Fitting a nanobody to a bacterial putative methyltransferase

The site on this bacterial putative methyltransferase mixes greasy side chains with charged ones, spread across helices and loops. A binder has to cover the nonpolar patches without stripping water from charges that it cannot pair. Here the binder is a nanobody, with three variable loops, CDR1 to CDR3, on a supporting framework.

Target sequence: MSSYEKIYAVVRKIPYGKVATYGQVAELSGLAGKARVVGYALFRVDLGITDVPWHRVVNYKGEISYSPLRNGADKTQRVLLEEEGIEFNDKGKINLHKYLWRGI

Starting nanobody: QVQLVESGGGLVQPGGSLRLSCAASGFTFSKSVMTWVRQAPGKGPEWIAVIRGSRVLFRTDSTKGRFTISRDNAKNTLYLQMTSLKPEDTALYYCAKHPTRGNPRSYRGPGTQVTVSS

Computed backbone of the complex, before any changes:
Amino acid sequence: MSSYEKIYAVVRKIPYGKVATYGQVAELSGLAGKARVVGYALFRVDLGITDVPWHRVVNYKGEISYSPLRNGADKTQRVLLEEEGIEFNDKGKINLHKYLWRGI
Amino acid sequence: QVQLVESGGGLVQPGGSLRLSCAASGFTFSKSVMTWVRQAPGKGPEWIAVIRGSRVLFRTDSTKGRFTISRDNAKNTLYLQMTSLKPEDTALYYCAKHPTRGNPRSYRGPGTQVTVSS
């Protein structure tokens, strides 16, 4: 399997209403220390070919990475997480103690 | 089995209008969060709008005021009304179903092509 296919397989396991960090996904994908590869893989998700729940991956601070380069995916990500019952504080951060997936 | 089938695309002149439809089956449509997404050749996907029930939760700035997302729960159909079309709106348009507690997977349809050209 390619690195991207390994990453997508891990991300599909993240449960509804939970999140994972880029570093956690990298580690579980056999790519420890390569969290930026996870970012690249999720940036290139083709919604037409895969049901990867990319919206459930956040940075280690519990934040969405906002960017014009994401073409609305960043704002959509927040909406999707809120619809799954995930709360953001006034600083736009998710309480990872409450919402972080344990990885199995 | 979840199915989503888009229709209503085609060739249209700049300034024209189209209405896209997404026929849905295999899930509780009325309770689902639905999205229109587009992808032009050689570009990444762009999330256009997100709707839950009758409430629009998000609209992208690039199409705001020109595109309207809506749904008809009695017909299990999602719509995208497009007006004032521009060549940069040329893309494959597809609808997506997002996870719910009762149906935890995402799905999308094969898409319908919109081409805006003189």

All structures and binding outcomes here are computational estimates, and none has been measured. Numbering runs sequentially along each chain and follows no antibody scheme.

At the start, the binder's framework Trp47 rests against target Leu47, Trp54, Gly72, Ala73 and Thr76. CDR2 lies along target Lys75, Val79 and Glu83, while CDR3 reaches target Tyr16, Asp51, His55 and Leu80. Each step makes several changes to the running best nanobody and is compared with it.

Step 1 makes F58Y, R101K and S106I. Phe58 lies against target Lys75, Arg101 meets target Tyr16, and Ser106 grazes target Asp51. The calculation favors the variant, which becomes the running best. Tyr58 and Lys101 keep the same partners, Ile106 settles against target His55, and the backbone of binder Pro104 gains a hydrogen bond to target Arg56. The added nonpolar surface at 106 may seat CDR3 better, although the three changes cannot be separated.

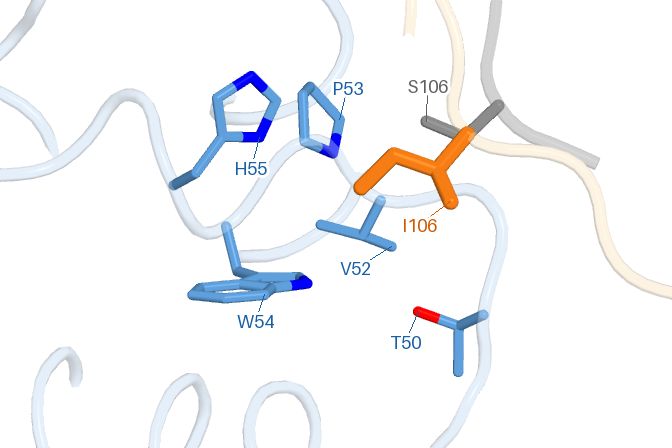
S106I near target Pro53, Trp54 and His55, with the old side chain gray, the new one orange and target residues blue. These views use one predicted model apiece and draw its polar contacts as dashes; the description keeps to bonds found in a majority of the models.

Step 2 tries Y58F, K101R and I106G, at residues touching target Lys75, Tyr16 and His55 respectively. The predicted effect is strongly negative, and the changes are dropped. Phe58 and Arg101 hold their contacts, and Arg101 adds a backbone hydrogen bond to Tyr16. Gly106, however, only brushes target Asp51, and the bond from binder Pro104 disappears. Glycine probably costs both packing and loop stiffness.

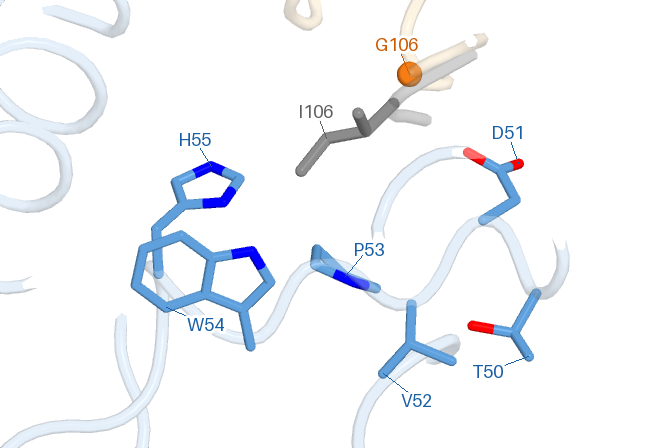
I106G beside the target stretch from Thr50 to His55.

Step 3 combines L57F, T100I and K101Y. Leu57 sits on target Val79, while Thr100 skims target Tyr16 and Lys101 rests against it. The calculation strongly disfavors this set. No reliable bound arrangement emerges, so there are no new contacts to read. All three replacements add bulk, which makes crowding one possible cause.

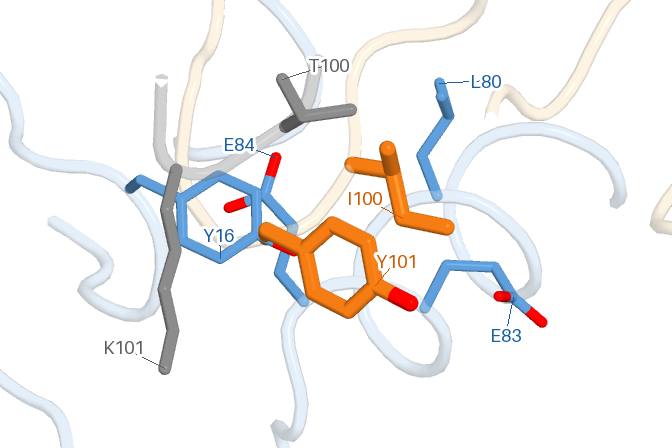
K101Y and T100I, laid onto the earlier design's pose, near target Tyr16, Leu80, Glu83 and Glu84.

Step 4 makes R52S, P99Y and I106K. Arg52 forms a salt bridge, a close pairing of opposite charges, with target Glu83. Pro99 touches target Tyr16 and His55, and Ile106 also meets His55. The predicted effect is large and negative, and the nanobody cannot be placed with confidence. Serine cannot supply the salt bridge, but either CDR3 change could also be responsible.

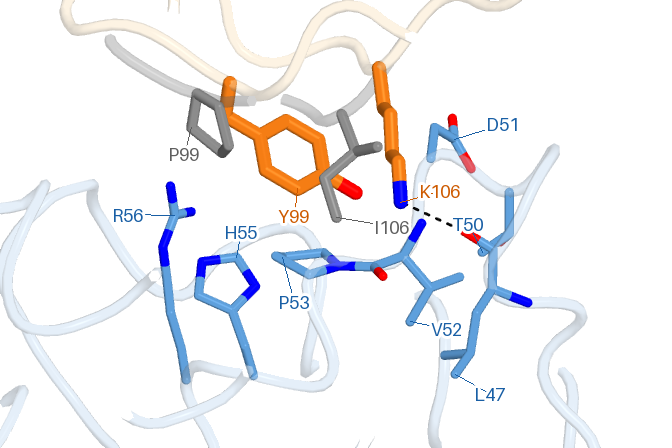
P99Y and I106K near target Thr50, Pro53, His55 and Arg56.

Step 5 pairs V50W with Y58F. Val50 just reaches target Thr76 and Val79, and Tyr58 leans on target Lys75. The pair is disfavored by the calculation. Trp50 hydrogen-bonds to target Thr76 and covers Thr76, Val79 and Leu80, while Phe58 stays on Lys75. Binder His98 gains target Glu83, but binder Pro99 loses target Tyr16. The large ring may win its local contacts by disturbing the fit elsewhere.

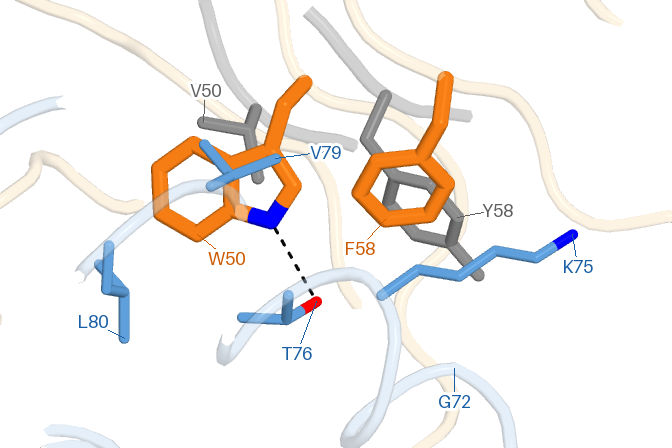
Y58F and V50W against target Lys75, Thr76, Val79 and Leu80.

Step 6 introduces L57H, H98I and T100Y. Leu57 contacts target Val79, His98 contacts target Leu80, and Thr100 lies at the edge of target Tyr16. The calculation strongly disfavors the combination and finds no dependable complex. A polar ring at 57 or extra bulk at 100 might be at fault, but no single change is isolated.

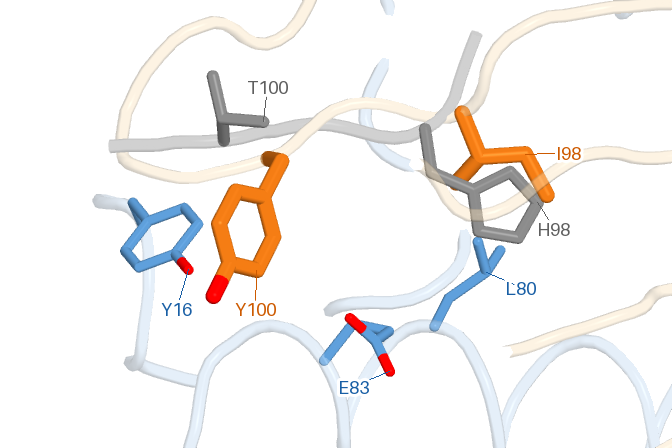
H98I and T100Y with target Tyr16, Leu80 and Glu83.

Step 7 makes N103D and R105G. Asn103 has no lasting contact, whereas Arg105 forms a salt bridge with target Asp51. The predicted effect is positive, and both changes join the running best. Neither new residue holds the target steadily, and binder Pro104 loses its hydrogen bond, although binder Arg108 now meets target Thr50. These contacts do not readily explain the gain. An exposed salt bridge is often worth little, and glycine may let the loop resettle.

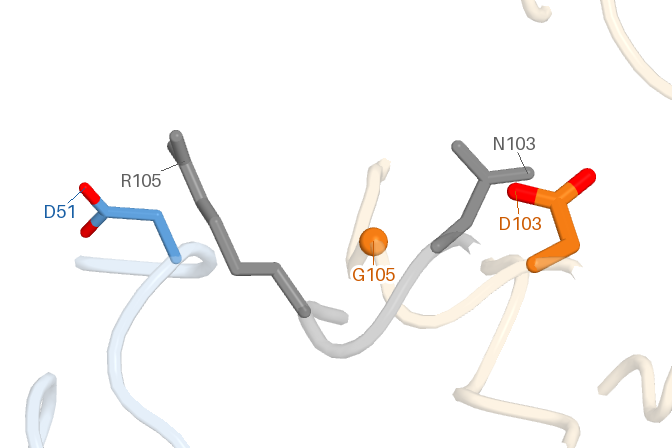
R105G and N103D with target Asp51.

Step 8 tries R52K, H98N and T100S. Arg52 pairs with target Glu83, His98 rests on target Leu80, and Thr100 grazes target Tyr16. This variant is disfavored by the calculation. Each replacement keeps its partner, salt bridge included, yet binder Val33 loses Glu83 and binder Arg108 loses target Thr50. The shapes of these side chains may therefore matter as well as their charge.

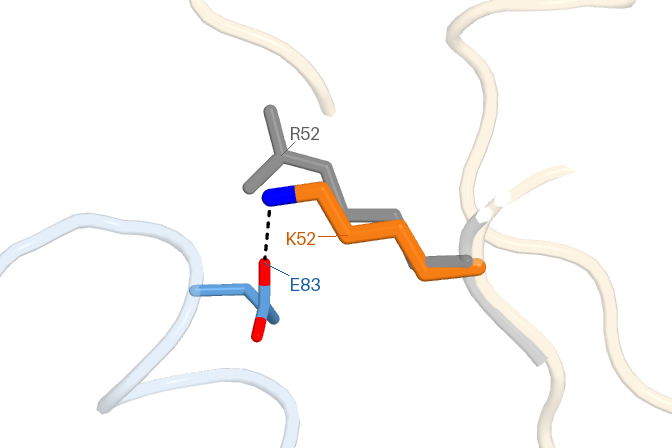
R52K facing target Glu83.

Step 9 brings in Y58K, P99D and I106P. Tyr58 touches target Lys75, Pro99 touches target Tyr16 and His55, and Ile106 now lies on target Thr50 and Pro53. The predicted effect is strongly negative, with no trustworthy placement of the binder. Plausible causes include repulsion between the new lysine and Lys75, and a CDR3 reshaped by losing one proline and gaining another.

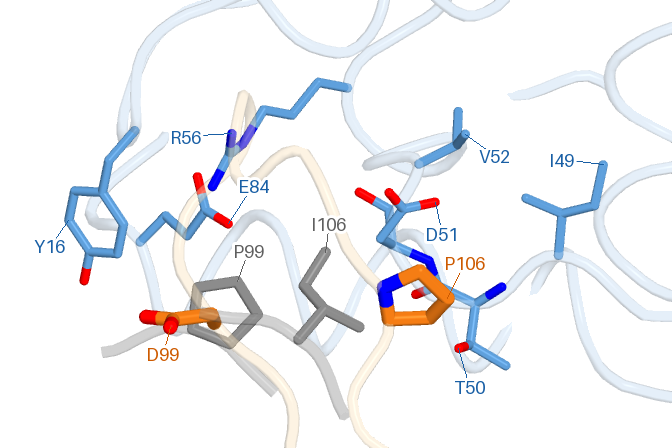
P99D and I106P, laid onto the earlier design's pose, near target Tyr16, Thr50, Asp51 and Arg56.

Step 10 makes S32H, T100S and I106N. Ser32 in CDR1 has no steady partner, Thr100 brushes target Tyr16, and Ile106 covers target Thr50 and Pro53. The calculation disfavors the result. Positions 32 and 100 behave much as before, but Asn106 hardly reaches its partners. Binder Tyr58 gains target Gly72, while binder Leu57 and Pro99 lose target Glu83 and His55 respectively. Weaker nonpolar packing at 106 is a likely contributor.

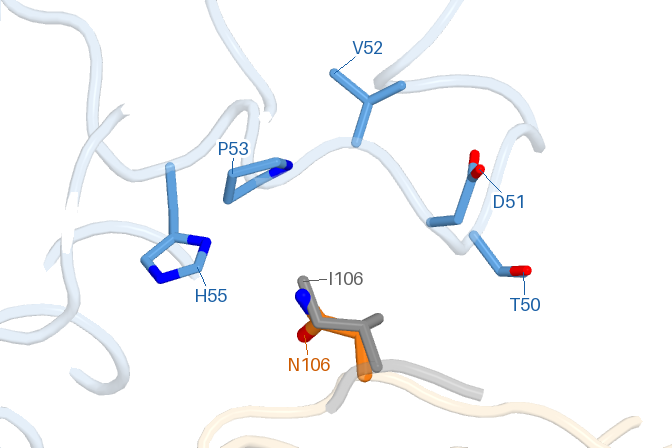
I106N beside target Thr50, Pro53 and His55.

Step 11 combines V33L, L57Y and P99W. Val33 meets target Glu83, Leu57 spans target Val79 and Glu83, and Pro99 sits against target Tyr16 and His55. The set is strongly disfavored by the calculation, and the bound arrangement becomes uncertain. Enlarging three residues that already touch the target may demand more room than exists.

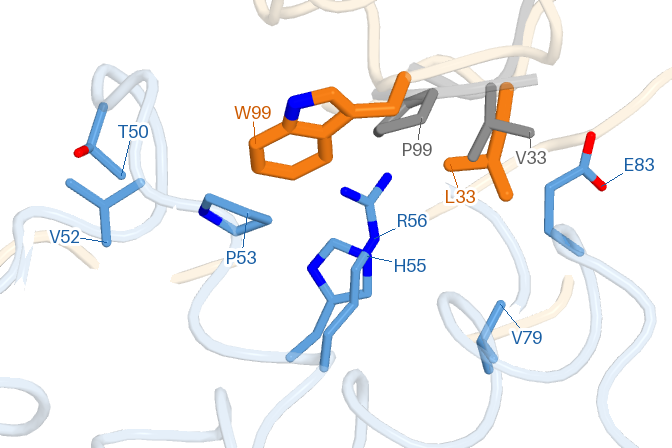
P99W and V33L near target His55, Arg56, Val79 and Glu83.

Step 12 tries V33Y, R52H and H98P. Val33 and Arg52 both engage target Glu83, and His98 touches target Leu80. The predicted effect is large and negative. Tyr33 and Pro98 keep those contacts, but His52 scarcely reaches Glu83, and binder Ile106 loses target Pro53. Histidine is shorter than arginine and mostly neutral, so the missing salt bridge is a leading suspect.

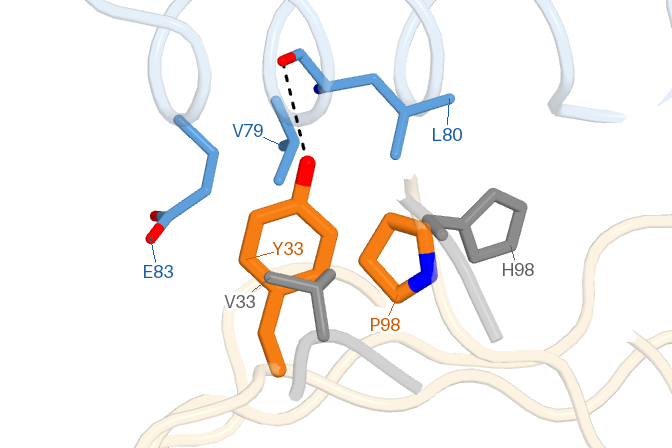
V33Y and H98P against target Val79, Leu80 and Glu83.

Step 13 pairs T100L with K101E. Thr100 skims target Tyr16, while Lys101 lies against it and makes a backbone hydrogen bond to it. The calculation strongly disfavors the pair. Leu100 remains marginal, Glu101 keeps the contact without the hydrogen bond, and binder Ile106 gains target Trp54. Besides costing that bond, the charge reversal probably suits this acidic site poorly.

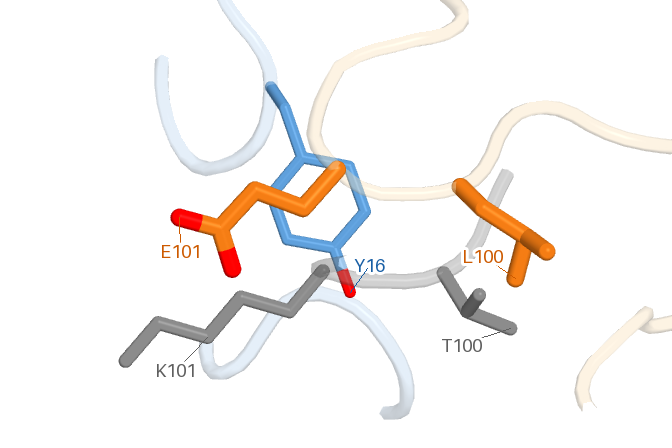
K101E and T100L beside target Tyr16.

Step 14 makes H98V and P99H. His98 rests on target Leu80, and Pro99 on target Tyr16 and His55. The predicted effect is strongly negative. Val98 still meets Leu80, but His99 has no steady partner. Binder Ile106 trades target Pro53 for Trp54 and a backbone hydrogen bond with Thr50, and binder Arg108 moves from target Thr50 to Leu47. Such distant shifts suggest that proline helps set the shape of CDR3.

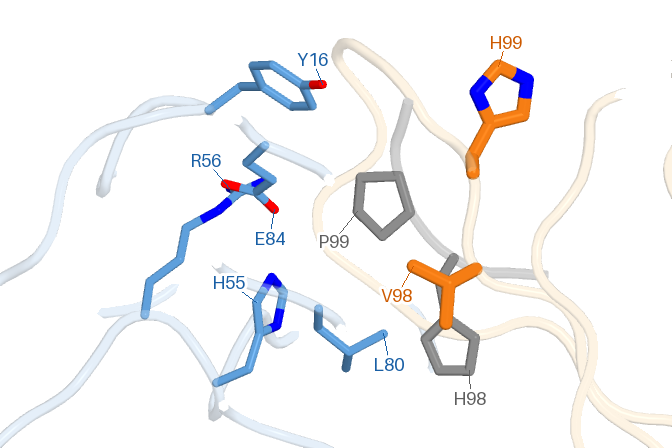
P99H and H98V near target Tyr16, His55 and Leu80.

Step 15 introduces H98T, P99V and I106F. His98 touches target Leu80, Pro99 touches target Tyr16 and His55, and Ile106 touches target Thr50 and Pro53. The calculation disfavors this variant. Thr98 keeps Leu80, Val99 keeps only His55, and Phe106 has a backbone hydrogen bond with Thr50 in place of the earlier packing. Binder Arg108 also loses Thr50. Being nonpolar seems insufficient if the shapes do not fit.

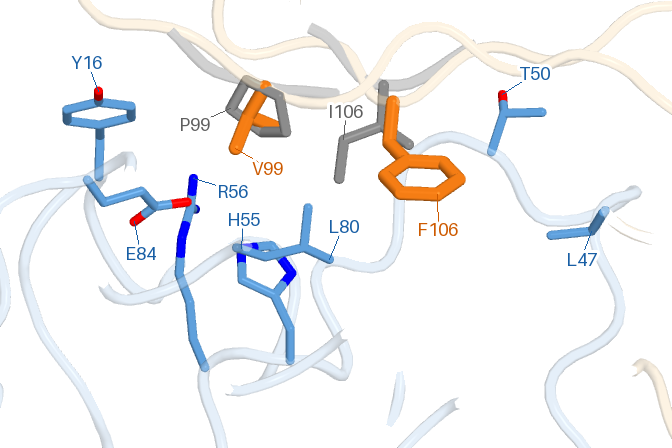
I106F and P99V near target Tyr16, Leu47, Thr50 and His55.

Step 16 combines S54N, Y58T and H98I. Ser54 has no lasting contact, Tyr58 leans on target Lys75, and His98 on target Leu80. The predicted effect is positive, making this the running best. Asn54 stays free, and Thr58 and Ile98 keep their partners. Lys75 gains a backbone hydrogen bond from binder Arg59 and a salt bridge with binder Asp61, while the backbones of binder Ile106 and target Thr50 pair up. Binder Pro99 loses both its contacts, and binder Leu57 loses target Glu83.

The smaller threonine may let its neighbors approach Lys75, and isoleucine is a natural match for a leucine, though neither change is isolated. H98I also appears in the strongly disfavored step 6, a reminder that a group's outcome does not apply to each member.

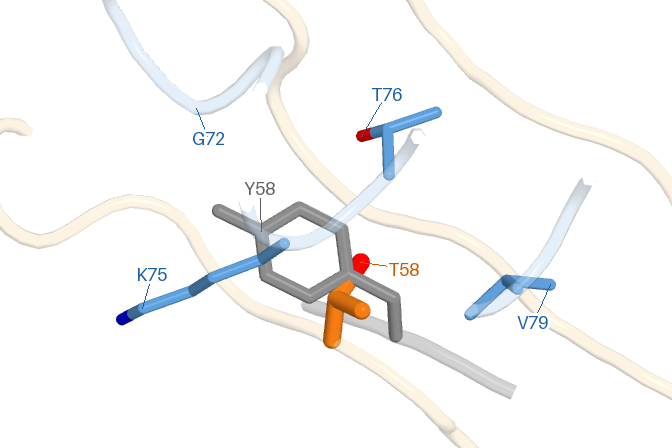
Y58T with target Gly72, Lys75, Thr76 and Val79.

Step 17 tries V50E, T100M and G105H. All three old residues make only glancing contact: Val50 with target Thr76 and Val79, Thr100 with target Tyr16, and Gly105 with target Thr50 and Asp51. The calculation strongly disfavors the set and yields no reliable complex. Burying an unpaired glutamate beside Val79 could be costly, though the CDR3 changes may contribute.

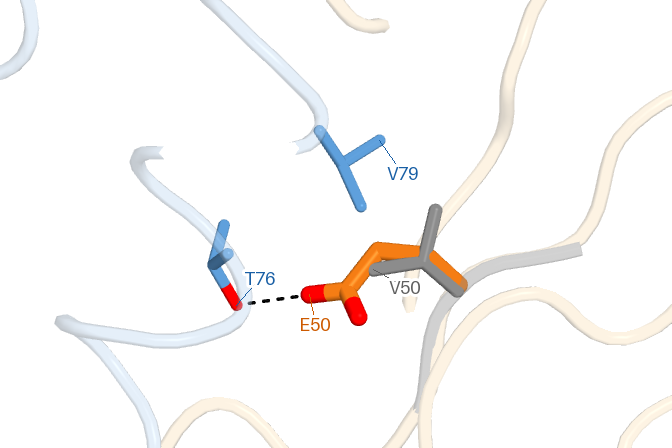
V50E facing target Thr76 and Val79.

Step 18 makes V50A, R52N and L57N. Val50 grazes target Thr76 and Val79, Arg52 pairs with target Glu83, and Leu57 covers Val79. The predicted effect is large and negative. Ala50 has no steady contact, and Asn52 offers Glu83 only a neutral hydrogen bond. Asn57 still touches Val79, now joined by binder Thr58, but these polar residues probably replace leucine poorly, compounding the lost salt bridge.

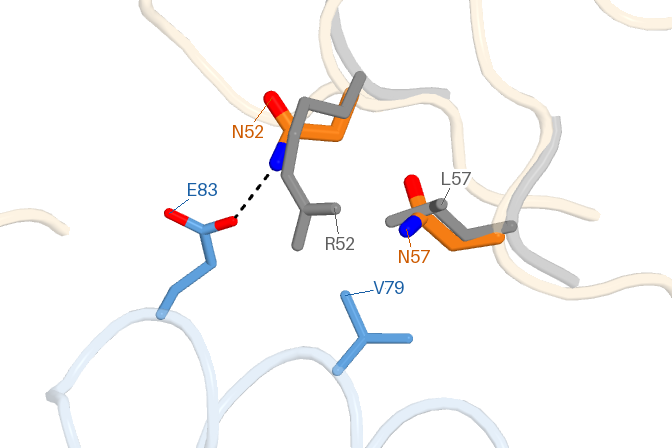
R52N and L57N against target Val79 and Glu83.

The best design overall comes from step 16, and the calculation strongly favors it over the start. It carries S54N, F58T, H98I, R101K, N103D, R105G and S106I, and its interface is predicted with confidence.

Final nanobody: QVQLVESGGGLVQPGGSLRLSCAASGFTFSKSVMTWVRQAPGKGPEWIAVIRGNRVLTRTDSTKGRFTISRDNAKNTLYLQMTSLKPEDTALYYCAKIPTKGDPGIYRGPGTQVTVSS

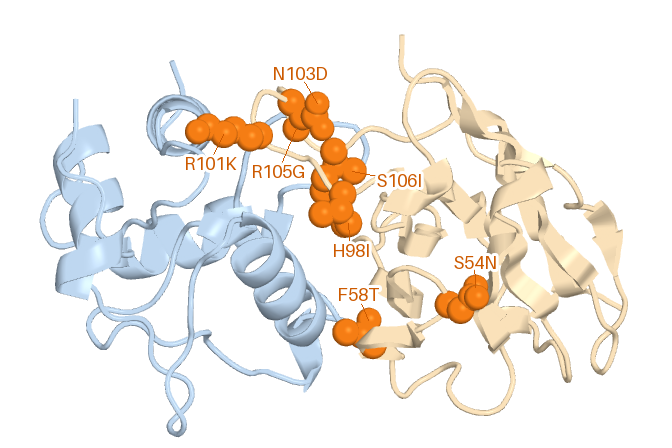
The final complex, with the target pale blue, the binder pale orange and side chains that differ from the start shown as orange spheres.

The predictions favor a binder that meets the target's helical face with paired charges and modest nonpolar side chains. Binder Arg52 pairs with target Glu83, and binder Asp61 with target Lys75, beside a small Thr58. Binder Val33, Leu57 and Ile98 cover target Glu83, Val79 and Leu80 respectively. In CDR3, the predictions favor a positive Lys101 against target Tyr16, a branched Ile106 by target Thr50, and Pro99, probably for its shape. The framework supplies much of the remaining modelled interface through Trp47 and through Val37, Pro45, Tyr94 and Arg108 around target Leu47, although no step tests these residues.

The calculation disfavors combinations that replace binder Arg52, Pro99 or Ile106, put rings at 50 or 57, or bring acidic side chains to 50, 99 or 101. Because every change comes with others, these are patterns and not isolated effects, but together they suggest that close fit and well-placed charge serve this site better than added bulk.